The binder covers a largely hydrophobic patch on a Planococcaceae thioredoxin, formed by two helical stretches and edged by charged side chains and loop residues. It is a minibinder of 90 residues. All structures and effects on binding described here are computed predictions, not laboratory measurements.

Target sequence: MEEWSIDQWNKERTNTEQTALFVYTTMCGTCQVAEKMLAIIQTMRPNLRIGKINVQFASQLVEQYKIESVPCLLVEKQGNMEQKLYAFQSVPYLLEIFDKKTLT

Starting binder sequence: GSYKRFVRRLKKQSKKRVFKAAQEIYDLHKEGGFSKSDFIRAMKGVFKRALGDEEAEKKYGYEKLAKMSADEIFAAVKEAIKKAPDRPDQ

Predicted complex (target, then binder):
Amino acid sequence: MEEWSIDQWNKERTNTEQTALFVYTTMCGTCQVAEKMLAIIQTMRPNLRIGKINVQFASQLVEQYKIESVPCLLVEKQGNMEQKLYAFQSVPYLLEIFDKKTLT
Amino acid sequence: GSYKRFVRRLKKQSKKRVFKAAQEIYDLHKEGGFSKSDFIRAMKGVFKRALGDEEAEKKYGYEKLAKMSADEIFAAVKEAIKKAPDRPDQ
Repeated sequence: MEEWSIDQWNKERTNTEQTALFVYTTMCGTCQVAEKMLAIIQTMRPNLRIGKINVQFASQLVEQYKIESVPCLLVEKQGNMEQKLYAFQSVPYLLEIFDKKTLT
Repeated sequence: GSYKRFVRRLKKQSKKRVFKAAQEIYDLHKEGGFSKSDFIRAMKGVFKRALGDEEAEKKYGYEKLAKMSADEIFAAVKEAIKKAPDRPDQ
């Protein structure tokens, strides 16, 4: 999973049909597990653009997206907020997030 | 729902990608990142991809897998993938 700057996140989310940003911190066991779940998702969806950013470099995004804790996954479709996720329940659940149509 | 979509996605993958996913699922479970029930359900999906729904349920239903260790399950999954017909990714 590639490390992204805020600028790269903004380029990806406007230029890609579906994009996600994984917001994490170092020395965080739940973040490490969540990242590995997302790696399994990328193995099954290799064209899915997912980047990661350390929350210490993401204060602008924390304010903009009202991020309340880490790990956090921001999911956007065509540059529009689709879902903000804190619970990494299972790999099937996460895969459904990316395969699911727009929120109702 | 989510499990059904997970199995459908697996059924469209090449053996190389299925093997990589199975390895990653196994590794994450060994690190304590999956419950045993979630691990078994994920590996049942891999068996369905490798063997087809009927054969996977006959040989590797939940009750059978629940009695196996994670190492035994992963070994069986690798053998099943090895014998499965290949297909192009997505």

At the start, binder helix 1 lays F6, R9 and L10 around target M44 and reaches the target helix that carries V91, P92, L95 and E96. Binder helix 2 runs along the target from V33 to P46, with its E31 forming a salt bridge to target K36. Each mutant is compared with the working design, the best sequence up to that point, which begins as the starting binder.

The first mutant carries E24M in helix 2, where the glutamate lies against target I40 and hydrogen bonds to T43. Predicted affinity is much higher, and this becomes the working design. The methionine rests on target A39, I40 and T43, while binder R5 gains a salt bridge to target E96. A flexible nonpolar chain probably suits this patch better than a carboxylate, which is costly to take out of water.

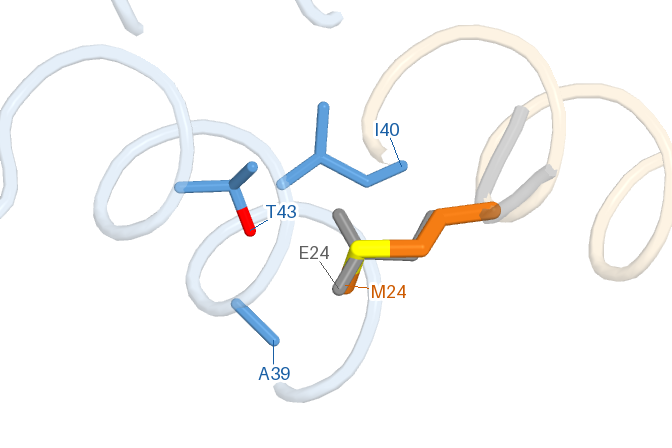
E24M beside target A39, I40 and T43, with the old side chain in gray, the new one in orange and target residues in blue. These views use one predicted model apiece and draw its polar contacts as dashes; only those that persist from model to model count as bonds in the text.

Y3E replaces a helix 1 tyrosine that only grazes target P92. Predicted affinity is essentially unchanged, so Y3 stays. The glutamate finds no lasting partner on the target, suggesting that the ring's glancing contact contributes little.

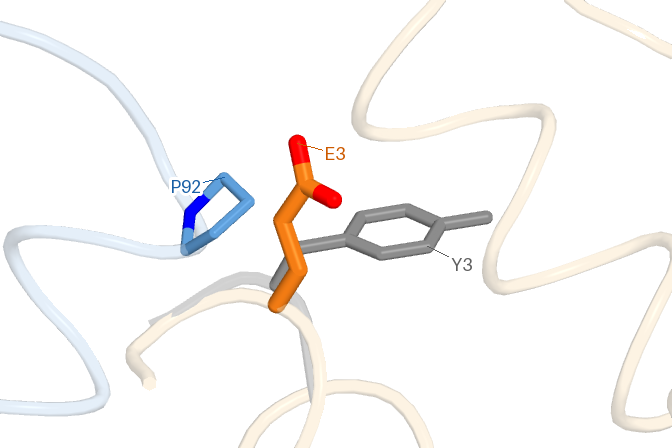
Y3E shown with target P92.

F6V alters the helix 1 phenylalanine seated among target M44, V91, P92 and L95. The result is a much lower predicted affinity, and the edit is dropped. Valine holds none of these contacts, binder S2 stops resting against target P92 and E96, and the salt bridge from binder R5 is lost. The short side chain probably cannot fill the space through which the ring anchors this helix.

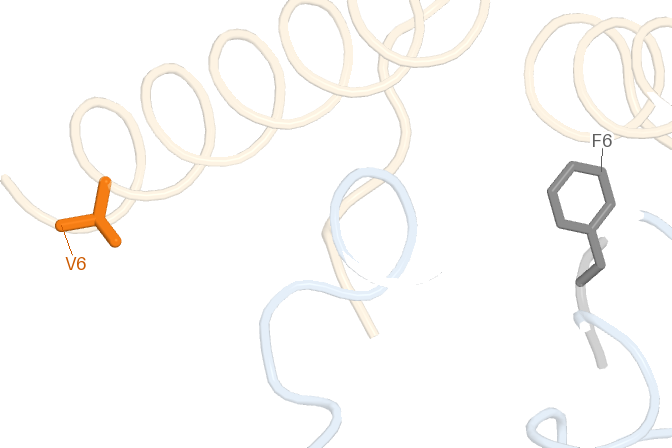
F6V, with the old binder laid onto the new pose and no target residue near enough to draw.

Q13R and R17G come together. Binder Q13, in the loop after helix 1, hydrogen bonds to the backbone of target M44, and R17 in helix 2 leans on target P46. With both edits, predicted affinity is far lower, and neither is kept. R13 bonds to the backbone of target T43 and touches M44 and P46, while G17 has no stable contact. Glycine may both remove packing and loosen the helix, though the two edits cannot be judged separately.

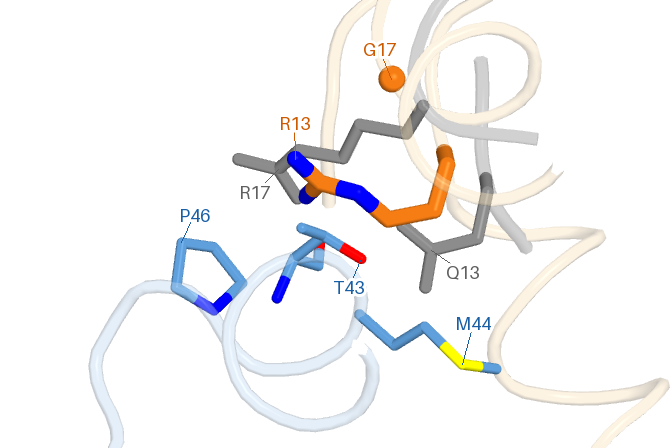
Q13R and R17G with target T43, M44 and P46.

The next mutant combines L10N in helix 1 with R17V, replacing side chains that meet target M44 and P46, respectively. It too has a much lower predicted affinity and is set aside. The binder's placement is too uncertain for new contacts to be read. A polar amide beside target M44 or a β-branched residue in helix 2 could each be unfavorable.

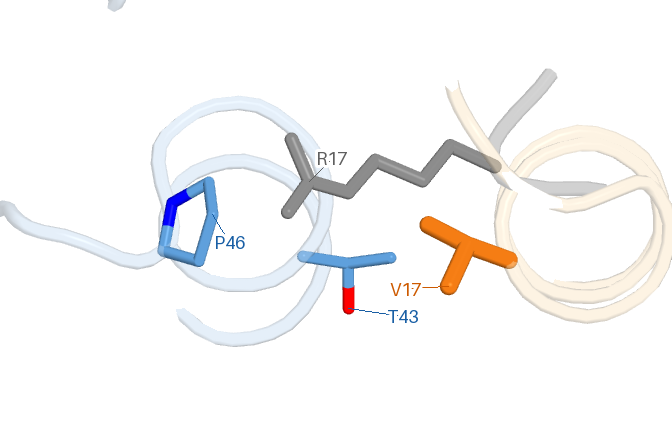
R17V, one edit of the pair, with target T43 and P46.

K20Q changes a helix 2 lysine that lies along target T43. Predicted affinity comes out lower, so the lysine remains. Glutamine only brushes T43, although binder R5 gains a hydrogen bond to the backbone of target D99. Lysine's longer hydrocarbon stem may cover the threonine better, and its charge may matter too.

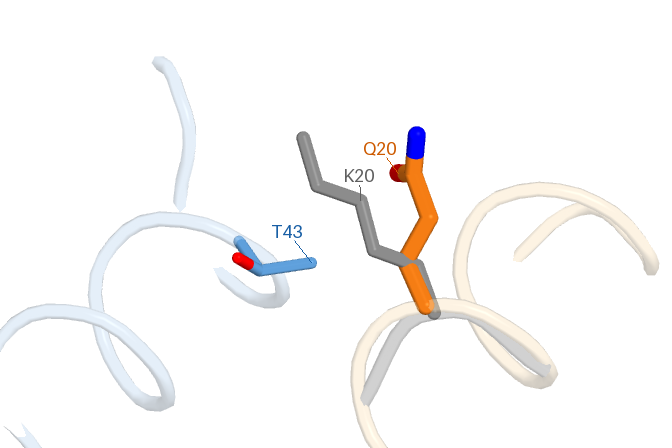
K20Q beside target T43.

Y3T returns to the binder tyrosine at the fringe of target P92. This mutant is lower in predicted affinity and is not retained. Threonine makes no persistent contact, binder A21 now meets target M44, and binder F6 loses target V91. Since glutamate is tolerated here, the cause is more likely a shift in how the helix sits than the loss of the ring itself.

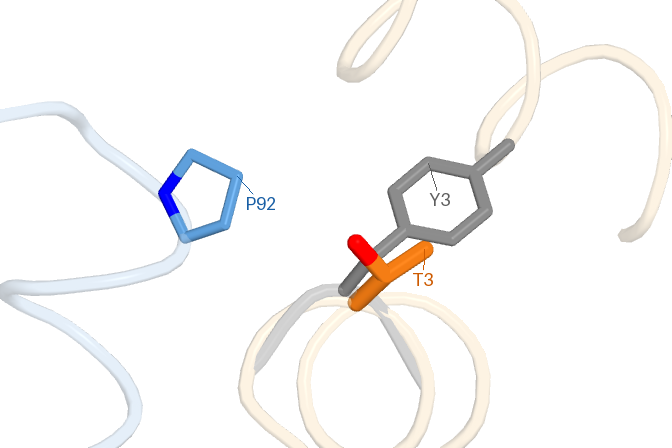
Y3T shown with target P92.

Y3R is paired with R5K in helix 1, where the tyrosine skims target P92 and the arginine lies against target E96 in a salt bridge. Predicted affinity is much lower, leaving the working design as it is. R3 still skims P92 and K5 keeps the bridge, so the edited residues' contacts do not explain the result. Binder F6 again loses target V91, which may contribute.

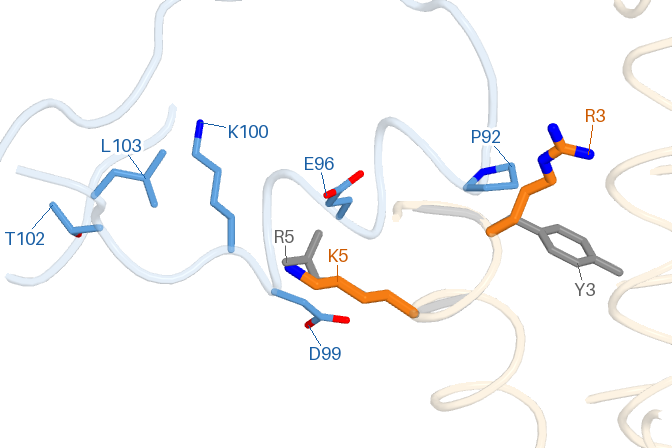
R5K and Y3R with target P92, E96, D99, K100, T102 and L103.

F6I with L28W edits both helices, replacing the ring among target M44, V91, P92 and L95 and the leucine against target V33, K36 and M37. The pair gives a far lower predicted affinity and is discarded. No reliable binding arrangement emerges. Isoleucine may share valine's limited reach, and tryptophan may be too bulky, but neither idea can be checked against contacts.

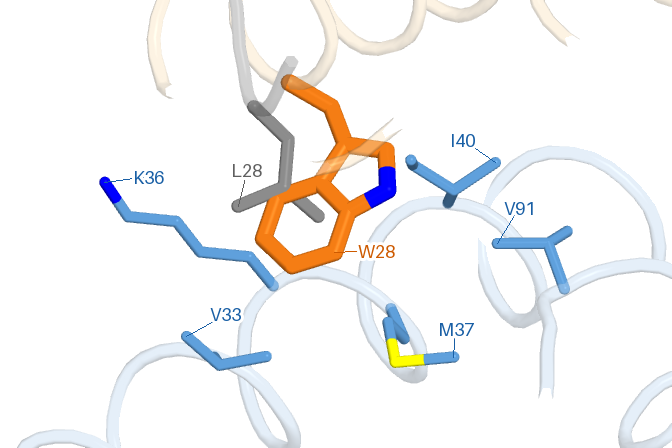
L28W, one edit of the pair, with target V33, K36, M37, I40 and V91.

R17N and M24D both fall in helix 2, where the arginine touches target P46 and the methionine covers target A39, I40 and T43. Predicted affinity is lower, and both old residues stay. N17 contacts T43 instead, and D24 retains only I40. In helix 1, binder S2 and R5 lose their packing around target P92 and E96, while binder Y3 gains P92 and R5 gains target D99. Returning a carboxylate to the nonpolar patch is a plausible cost, though it is not isolated here.

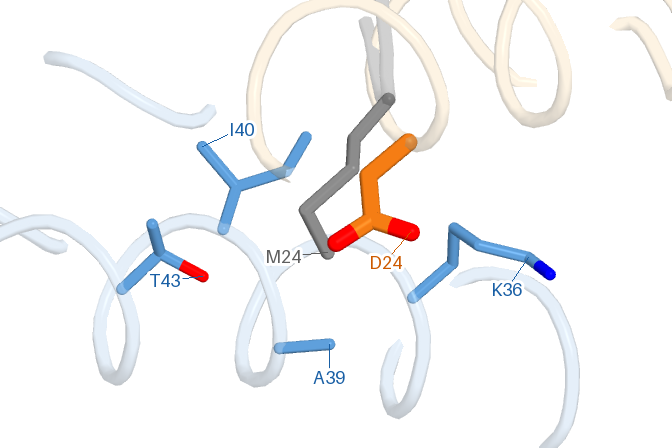
M24D, one edit of the pair, with target K36, A39, I40 and T43.

R5L and F34M replace the arginine bridged to target E96 and a loop phenylalanine that contacts target M37 and V91. Predicted affinity is higher, and both edits enter the working design. L5 still lies against E96, without a salt bridge, and M34 only just reaches V91. These reduced contacts do not account for the gain, and neither edit can take the credit alone.

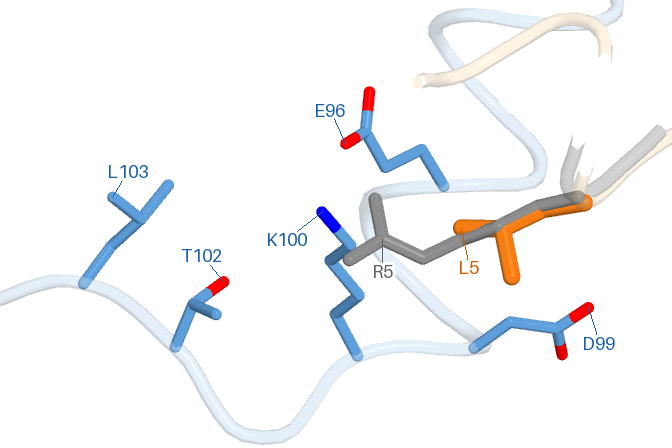
R5L, one edit of the pair, with target E96, D99, K100, T102 and L103.

M24I puts a branched side chain in place of the methionine over target A39, I40 and T43. There is no appreciable change in predicted affinity, so M24 stays. Isoleucine meets target K36, A39 and I40. Binder L5 and A21 gain contacts, while binder S2 and F6 lose target P92 and S2 loses its hydrogen bond. Nonpolar character seems to count for more than exact shape at position 24.

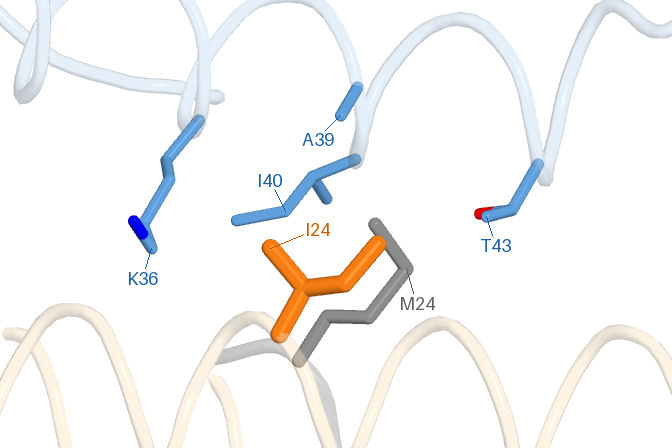
M24I with target K36, A39, I40 and T43.

D38E lengthens an acidic residue in helix 3 that lightly touches target Q89. Predicted affinity holds about level, and the edit is not adopted. Glutamate makes only faint contact with target Q89 and S90, as might be expected of a conservative change at the rim.

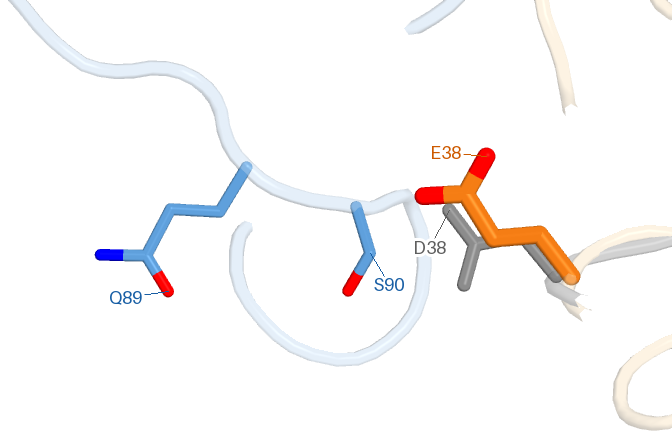
D38E beside target Q89 and S90.

I25F and L28F bring aromatic rings into helix 2, where the working design has I25 against target I40 and L28 against target K36. Predicted affinity is much lower, and the aliphatic residues remain. F25 reaches target I40 and V91, and F28 spans target V33, K36 and M37, but binder F6 loses V91. The rings may crowd the interface and unseat F6, so broader contact need not mean a better fit.

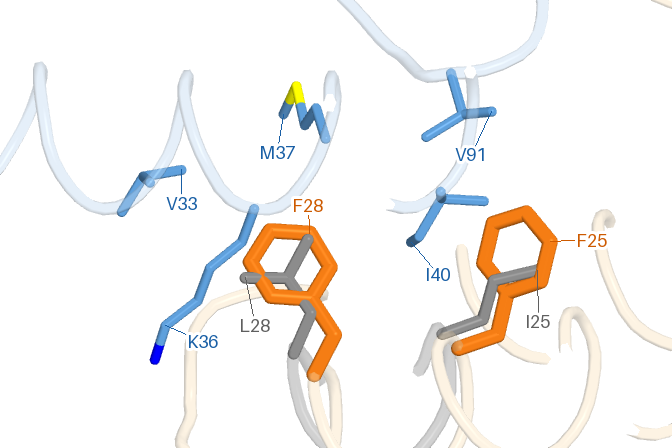
L28F and I25F with target V33, K36, M37, I40 and V91.

F6V now appears with R17Y, changing the ring among target M44, V91, P92 and L95 and the arginine on target P46. A far lower predicted affinity rules this mutant out. Y17 preserves the P46 contact, but V6 again has no firm hold, and binder S2 loses target P92 and its hydrogen bond to E96. Given its effect alone, F6V is probably enough to explain the loss.

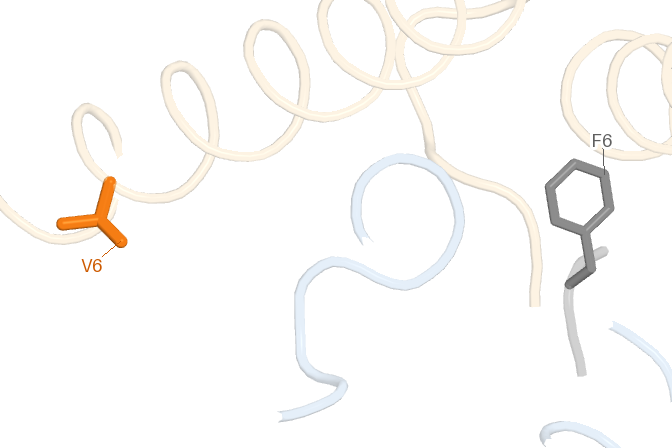
F6V, one edit of the pair, with the old binder laid onto the new pose and no target residue near enough to draw.

Q13L replaces the loop glutamine that both touches target M44 and hydrogen bonds to its backbone. The mutant has a higher predicted affinity and becomes the working design. Leucine stays against M44, and binder R9 takes over the backbone bond while giving up its salt bridge to target D99. Binder R17 now touches target T43 and bonds to its backbone. Leucine probably gives M44 a better nonpolar neighbor while the arginines satisfy the backbone's polar groups.

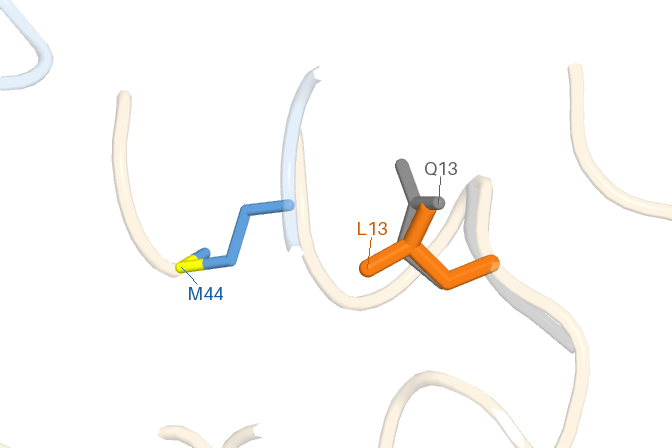
Q13L beside target M44.

K48M changes a helix 3 lysine that has no sustained contact with the target. Predicted affinity stays much the same, and K48 is retained. Methionine does not engage the target either, consistent with a position outside the interface.

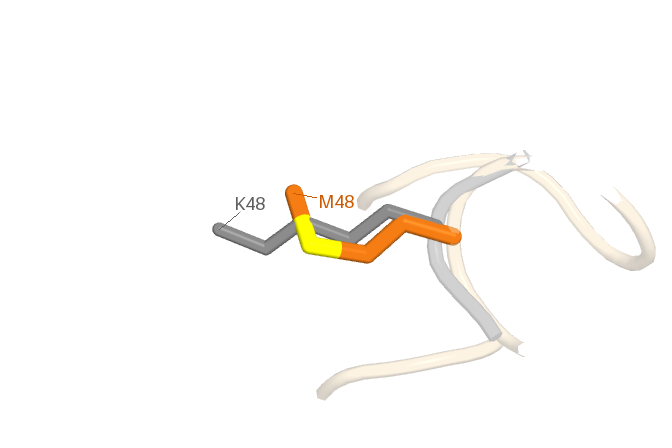
K48M, with no target residue near enough to draw.

The best design overall carries E24M, R5L, F34M and Q13L. Its predicted affinity is much higher than that of the start, and its interface is modelled with confidence.

Final binder sequence: GSYKLFVRRLKKLSKKRVFKAAQMIYDLHKEGGMSKSDFIRAMKGVFKRALGDEEAEKKYGYEKLAKMSADEIFAAVKEAIKKAPDRPDQ

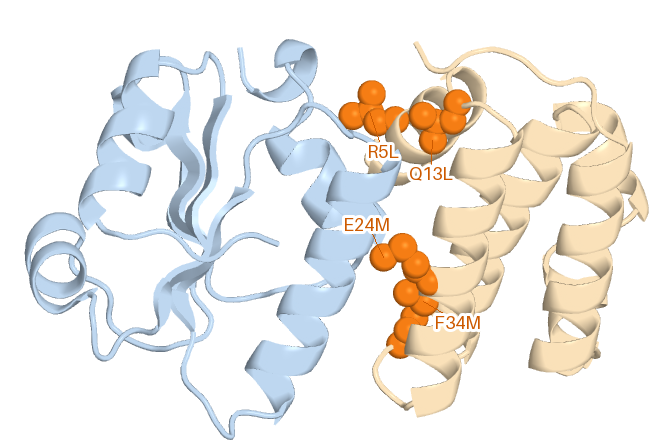
The whole final complex, with the target in pale blue, the binder in pale orange and side chains that differ from the start as orange spheres.

Against this target, the predictions favor well-fitted nonpolar side chains over the hydrophobic patch. Binder position 6 does best with phenylalanine spanning target M44, V91, P92 and L95, and every mutant that loses its contact with V91 has lower predicted affinity. Position 24 suits methionine or isoleucine over target A39 and I40, and position 13 suits leucine, joining binder L10 at target M44. L5 and M34 are favored as a pair, for reasons that remain unclear.

Around this core, the predictions prefer lysine to glutamine at binder position 20, beside target T43. The best design also keeps R9 and R17 bonded to the target backbone and E31 bridged to target K36, although R17 is only edited in pairs and the other two are untested. The edits at binder positions 38 and 48 make little difference. The predictions argue against valine at 6, an acid at 24 and threonine at 3 and, on the weaker evidence of paired edits, against a polar residue at 10 or aromatic bulk at 25 and 28.